# Changing a minibinder against ribosome-binding factor A

The target was ribosome-binding factor A from a Chloroflexota bacterium.

Target sequence: MSIRIERINYSIRKIIGHAISTELSDPRISSTISVTKVSVSHDLSKANVYVSLFLDTNDEEQILMALRSSAGRLRKIISNKLRIRKIPKLIFLIDSQINEALKIDALIDDINNGKFETYR

Starting binder: SRRRRARQAREVLEELQASLAVHRRDLRTGVLPPREFIYVVAKDSRRIVLRYLEAAGGNLSPEFFRALREIRRLLRIGRRRLAEEARRQ

The predicted pose of the binder on its target:
């Protein structure tokens, strides 16, 4: 049972990840967004879709709003590519754990390149 | 004063080094899952690094750059373990 849900999680993650880069036209939804995890409920009623952002480009809330406005199209794409009895409602969330790692990596890069000037 | 700010920077650097010692212990003992380990290391380190930059001004010590490399090392290991966990699933 958990193996079946994991297969669905993986399939939806791949479908949405591809669609974000190639099939959505909203400029706020660009190559700076990646889907890091999908968690579908056992009854297939909802899917939590976690995304990571490249932090120096856009407001997190603006990106979540763009993804939410694309949810209907994304569900249609899922229904065309995946045979499951119910197409889940998509709940978009920021992957804060991975996003924090990106923030510190960017900061370290700036320090090492001398781009982070002193304040005070 | 310049001496006061230099002292503050050294104290913050010591805090960063102590934080990394805790993270190294957490890694060795496996107390945190890989995703949580990455989060804790990243969040704590970023907070303290920013405070050090403010206190040190433009005078960044060699020990600070060593600490930055250690942060990267810990995150690299955490990411490897996360990827290994995903493959087993």
């Amino acid at each position: 049972m958990s193996i079946r849900i994991e297969r669905i999680n993986y399939s939806i993650r791949k479908i949405i990840g591809h669609a974000i880069s190639t099939e959505l036209s909203d400029p706020r939804i660009s190559s700076t967004i990646s889907v890091t995890k999908v968690s579908v409920s056992h009854d297939l009623s909802k899917a939590n879709v976690y995304v990571s952002l490249f932090l120096d480009t856009n407001d997190e809330e603006q990106i979540l709003m763009a993804l939410r406005s694309s949810a209907g199209r994304l569900r249609k794409i899922i229904s065309n590519k995946l045979r499951i009895r119910k197409i889940p409602k998509l709940i978009f969330l920021i992957d804060s754990q991975i996003n924090e790692a990106l923030k510190i990596d960017a900061l370290i890069d700036d320090i090492n390149n001398g781009k982070f000037e002193t304040y005070r | 004063s310049r001496r006061r700010r230099a002292r503050q920077a050294r104290e913050v650097l010591e805090e960063l080094q102590a934080s990394l010692a805790v993270h190294r212990r957490d890694l060795r003992t496996g107390v945190l899952p890989p995703r949580e380990f990455i989060y804790v290391v990243a969040k704590d380190s970023r907070r303290i690094v920013l405070r050090y930059l403010e206190a040190a001004g433009g005078n960044l010590s060699p020990e600070f750059f060593r600490a930055l490399r250690e942060i990267r090392r810990l995150l690299r290991i955490g990411r490897r373990r996360l990827a290994e966990e995903a493959r087993r699933q």

Every structure and outcome here was predicted by computation, and none was measured in an assay.

## Trial 1: L68H and I71Y

Should L68H and I71Y be made, the prediction ran, recognition of the target would deteriorate. Both original residues had rested against the target's I108, with L68 also reaching its I111. The variant could not be placed reliably, so we could blame neither change alone. The starting design remained the current lead.

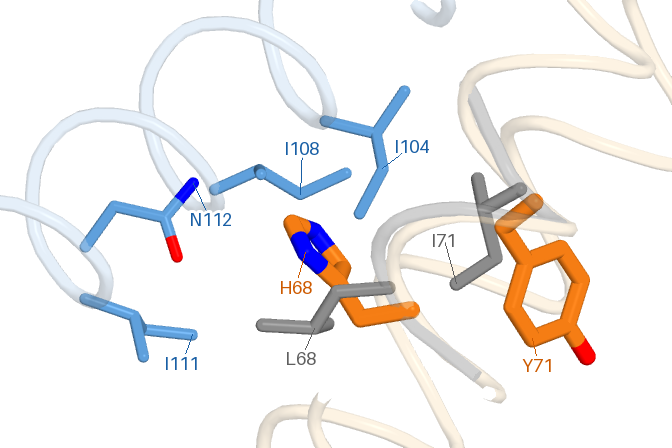
L68H and I71Y on the earlier pose near target I108 and I111, with old side chains gray, new ones orange and target residues blue. In every panel, a dashed line is a polar contact in that particular model; some don't hold up in repeat predictions, and the text doesn't count them.

## Trial 2: G58R and R79F

Our model suggested that G58R with R79F enhanced recognition. Binder position 79, in helix 3, traded a salt bridge with target D105 for nonpolar contact with target I98 and A101. Loop position 58 made no lasting contact either way, so the phenylalanine seemed the likelier contributor, though it was not tested alone. Both changes were kept.

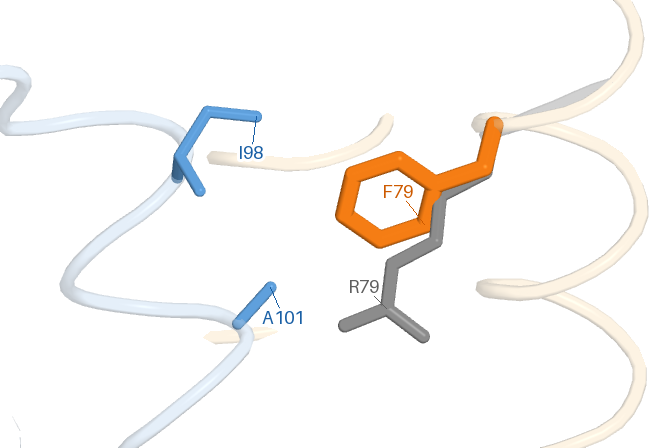
R79F beside target I98 and A101, with the old binder laid onto the new pose.

## Trial 3: D26R and A42G

D26R and A42G, compared with the current lead, produced tighter predicted binding. Binder position 26 stayed out of the interface. In helix 2, A42 had touched target E100 and A101, whereas glycine only grazed A101 and I104. The binder shifted, and its R35 settled against target T36, K37 and I98. Perhaps losing a methyl group allowed that movement. Both changes went forward.

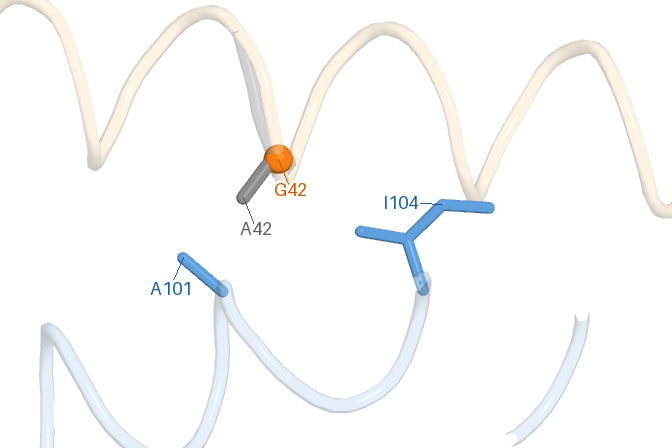
A42G near target A101 and I104, shown in the new pose.

## Trial 4: R35L and R58D

With R35L and R58D, the binder was predicted to grip worse. Its R35 had formed a salt bridge with target D95 and a hydrogen bond with target Q97. Leucine could offer neither, retaining only contact with target T36 and I98. R58D removed a like-charge pairing with target R120, but any benefit was apparently outweighed, and the pair was dropped.

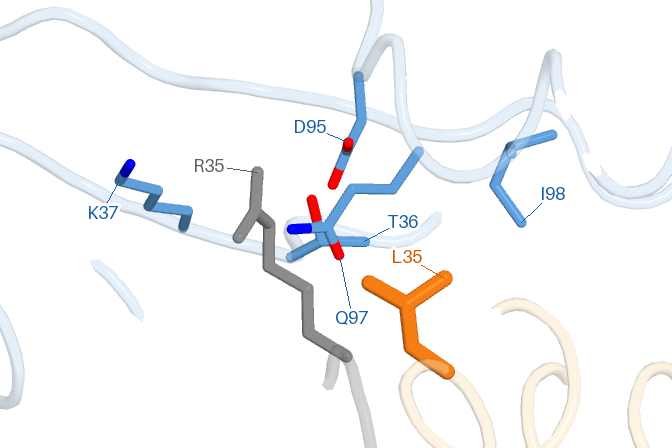
R35L among target T36, K37, D95, Q97 and I98.

## Trial 5: L68F

When L68F was assessed, the modelled binder fell far short of the current lead. Leucine had touched target I108 and I111, while phenylalanine kept only I108. The binder's V49, L60 and F64 lost contacts too, suggesting that the ring was too bulky and disturbed the surrounding fit. Leucine stayed.

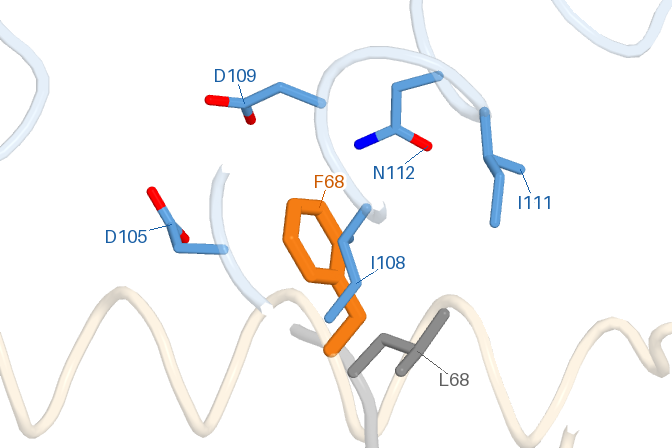
L68F beside target I108 and I111.

## Trial 6: G42Y, L53M and L75E

Once G42Y, L53M and L75E were introduced, the design became a far weaker binder in the model and was discarded. Its L53 had lain against target I111 and F116, and its L75 against target L102. Crowding at 42 or a buried charge at 75 could have been responsible, but there was no dependable structure to tell us.

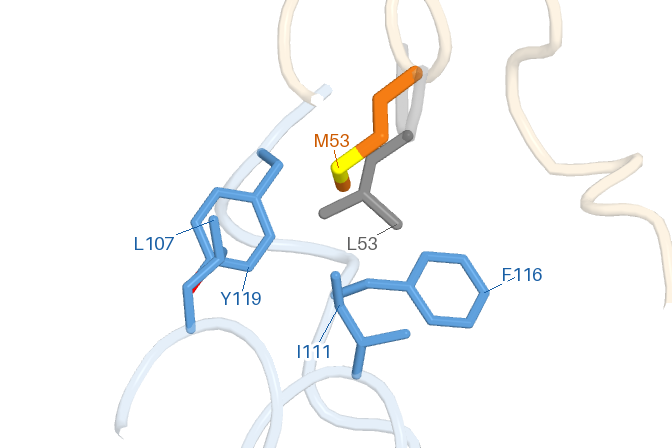
L53M near target L107, I111, F116 and Y119.

## Trial 7: R35V

Should R35V be made, recognition was expected to deteriorate. Valine touched only target T36, giving up the polar bonds to target D95 and Q97. This single change suggested that arginine's reach and charge were worth having, even beside the target's positive K37. Arginine stayed.

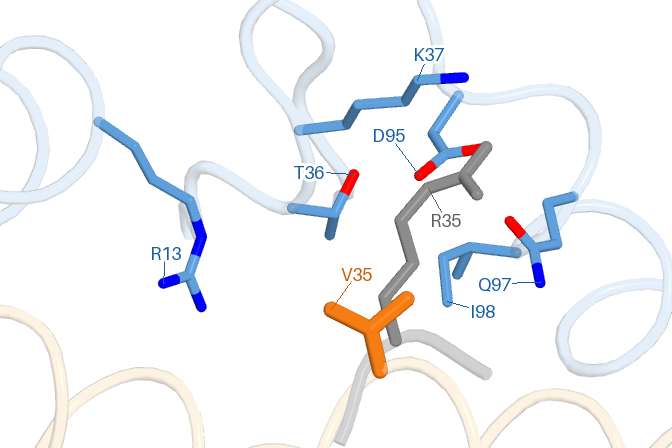
R35V with target T36, D95 and Q97.

## Trial 8: Y39R and F79R

Our model suggested that Y39R with F79R greatly hindered recognition. Binder position 39 still touched target Q97. Arginine at 79 recovered its salt bridge to target D105 but abandoned S34, S52, F54 and L102, the target patch that phenylalanine had come to occupy. The binder shifted, and the bridge seemed poor compensation. Neither change was kept.

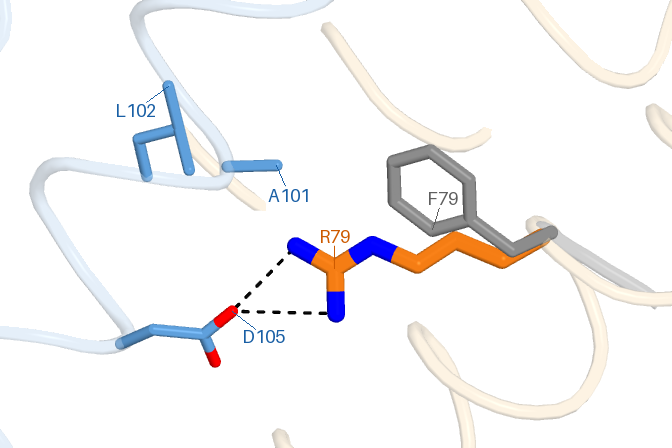
F79R near target A101, L102 and D105, shown in the new pose.

## Trial 9: R35Q

R35Q, compared with the current lead, produced looser predicted binding and was set aside. Glutamine merely brushed target R13 and I98, bonding to neither D95 nor Q97. Polarity alone apparently could not replace a long, positively charged side chain.

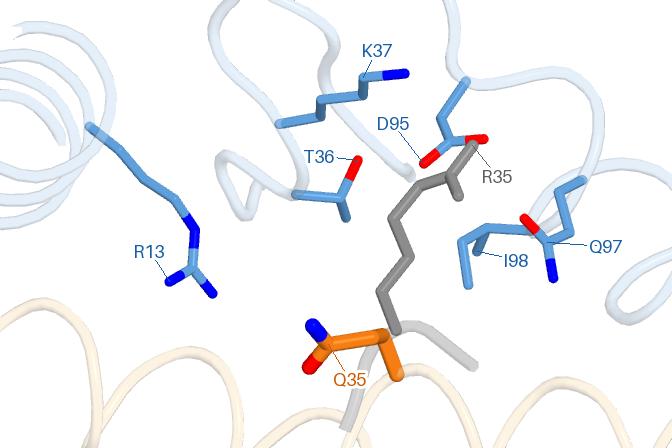
R35Q with target R13, D95, Q97 and I98.

## Trial 10: L68M, R72H and L82F

With L68M, R72H and L82F, the binder gripped far worse in the prediction. Its R72 had formed salt bridges with target D105 and D109, which a shorter, mostly neutral histidine would struggle to maintain. However, the leucines against target I108, I111 and T36 had changed too, and the variant's placement was uncertain, leaving the cause open. All three were dropped.

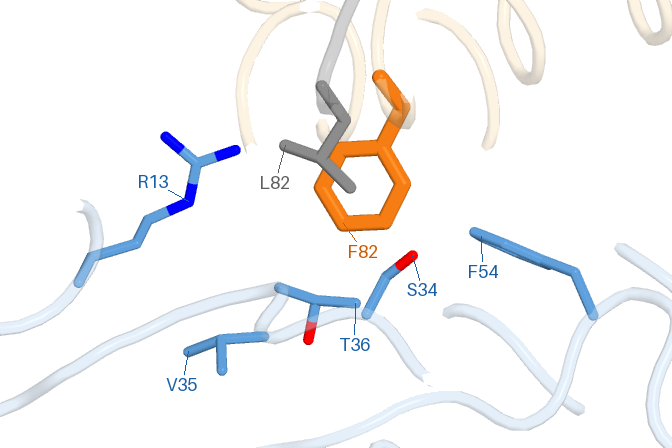
L82F near target S34, T36 and F54.

## Trial 11: L82K

Assessed alone, L82K was predicted to underperform the current lead by a wide margin. Leucine had sat against target T36. Lysine met target I98 instead, and the binder's R35 lost its packing against target T36, K37 and I98. The added charge may have unsettled that arginine, and leucine was retained.

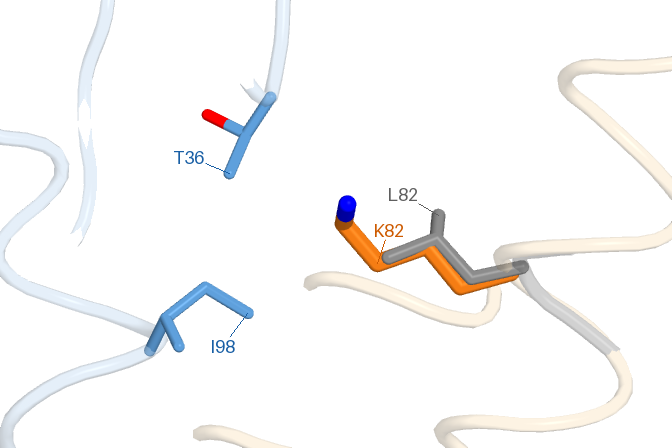
L82K with target T36 and I98, shown in the new pose.

## Trial 12: L50Y, R72V and E85W

Once L50Y, R72V and E85W were introduced, computed binding became far weaker, and the variant was rejected. The binder's L50 had touched target L107 and Y119, while its R72 and E85 had paired with opposite charges on the target: D105 and D109 for the first, R13 for the second. Removing those bridges plausibly hurt, although no trustworthy complex emerged to show it.

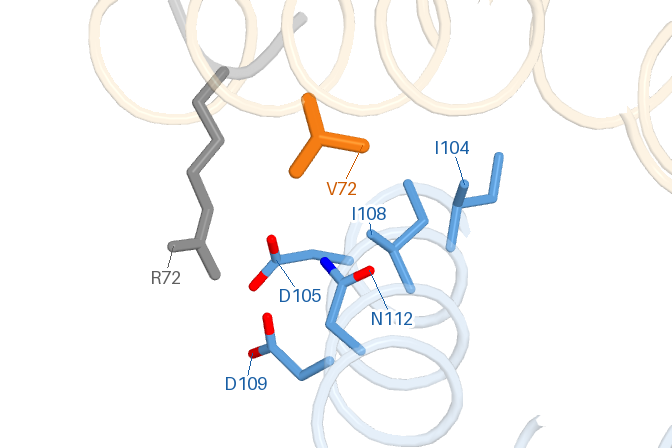
R72V facing target D105, I108 and D109.

## Trial 13: R58E and L82D

Should R58E and L82D be made, the model indicated, recognition would decline. Neither acidic residue held a steady contact. The binder moved, and its R35 lost the hydrogen bond to target Q97. Alongside L82K, this hinted that position 82 suited neither charge, though R58E clouded the comparison. The current lead stood.

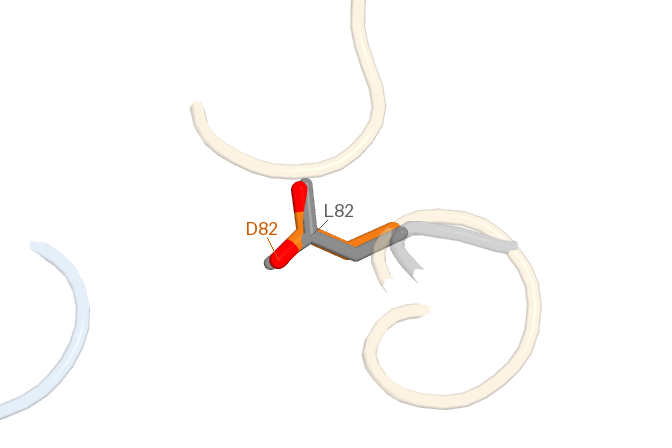
L82D in the new pose, with no target residue close enough to draw.

## Trial 14: R76I

Our model suggested that R76I enhanced recognition, and it was carried forward. Both side chains leaned on target F54, so the contacts did not explain the gain. A compact hydrophobic residue may simply have suited that ring better than a flexible, charged one.

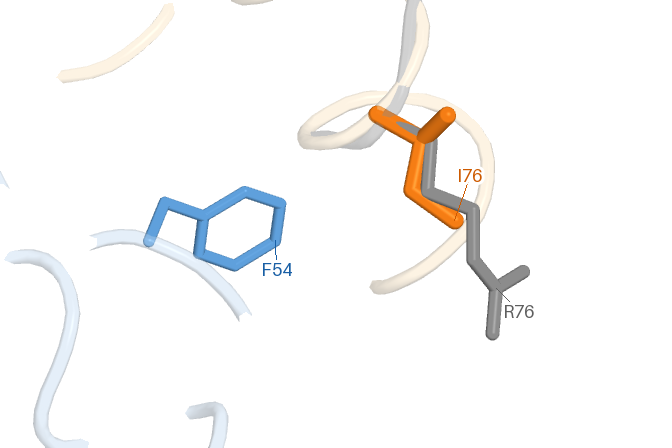
R76I beside target F54.

## Trial 15: V12A, Y39L and G57D

V12A, Y39L and G57D, compared with the current lead, produced tighter modelled binding. Leucine at 39 kept tyrosine's contact with target Q97 and added I98. Glycine at 57 had only skimmed target F116, whereas aspartate formed a salt bridge with target R120. Binder position 12 remained outside the interface. Either new contact could have helped, and all three changes were adopted.

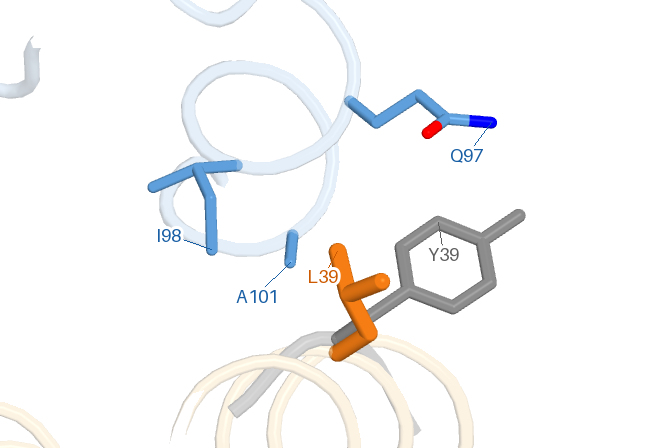
Y39L near target Q97, I98 and A101.

## Trial 16: F79A and L82I

With F79A and L82I, the binder was predicted to grip about the same. Of phenylalanine's broad patch, alanine retained only target F54, while isoleucine kept target T36 and also reached F54. Either isoleucine compensated or the ring mattered less than its contacts implied. The current lead was unchanged.

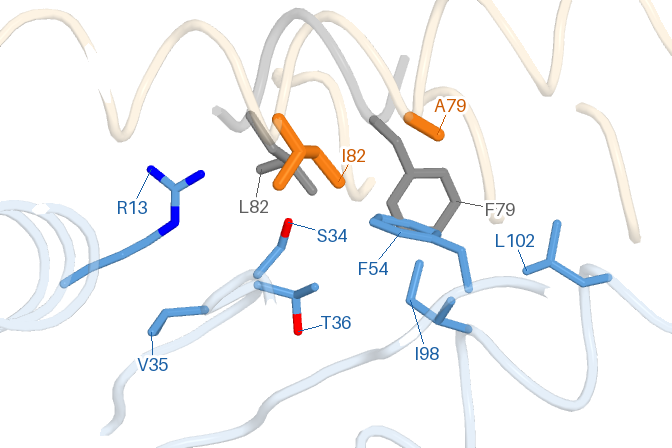
F79A and L82I among target T36, F54, I98 and L102.

## Trial 17: R35M, L39W and L82G

When R35M, L39W and L82G were assessed, the binder heavily underperformed the current lead in the model. Methionine lost the bonds to target D95 and Q97, tryptophan exchanged target I98 for E100, and glycine gave up target T36. The binder also shifted, so the loss could not be assigned to one change. None was kept.

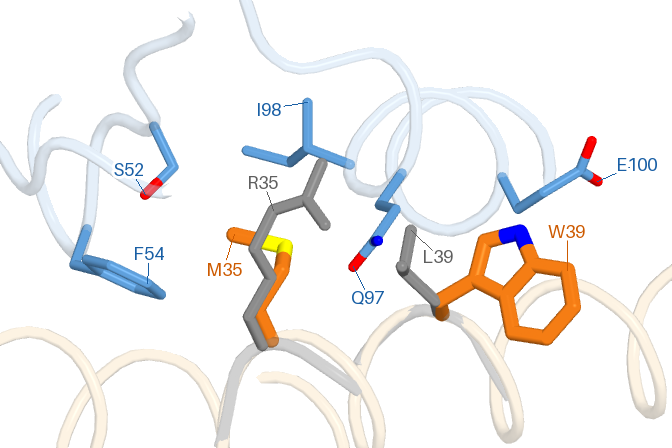
R35M and L39W near target F54, Q97, I98 and E100, shown in the new pose.

## The design with V12A, D26R, Y39L, A42G, G57D, G58R, R76I and R79F

The best design came from trial 15. It was predicted to bind far better than the start, with a confidently modelled interface.

Final binder: SRRRRARQAREALEELQASLAVHRRRLRTGVLPPREFILVVGKDSRRIVLRYLEAADRNLSPEFFRALREIRRLLIIGFRRLAEEARRQ

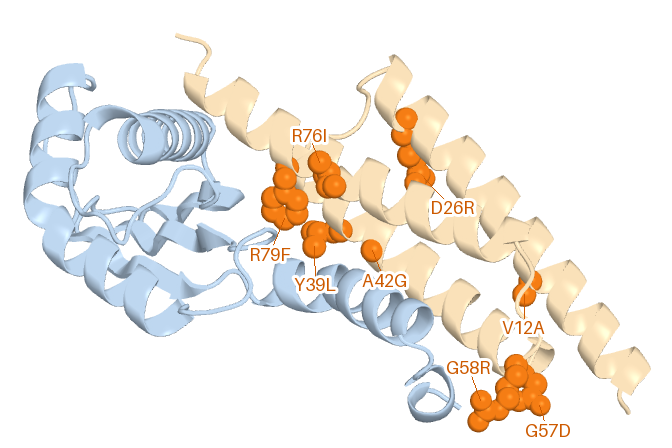
The whole final complex, with the target pale blue, the binder pale orange and side chains that differ from the start as orange spheres.

So what did this target want? The predictions favored hydrophobic residues at binder positions 49, 50, 53, 64, 65, 68 and 71, covering the target's I104, L107, I108 and I111. They also favored nonpolar side chains at 75, 76, 79 and 82 around target F54, L102 and T36. Leucine at 39 and glycine at 42 belonged to improved designs, though neither was tested alone.

Around that nonpolar surface, the favored design matched charges: binder R35 with target D95, binder R72 with target D105 and D109, and binder E85 with target R13. In the binder's loop, D57 and R58 met target R120 and E117, respectively.

The clearest things to avoid came from single changes: valine or glutamine at 35, phenylalanine at 68, and lysine at 82. The predictions favored a long positive side chain at the first of these sites and a modest aliphatic one at the other two.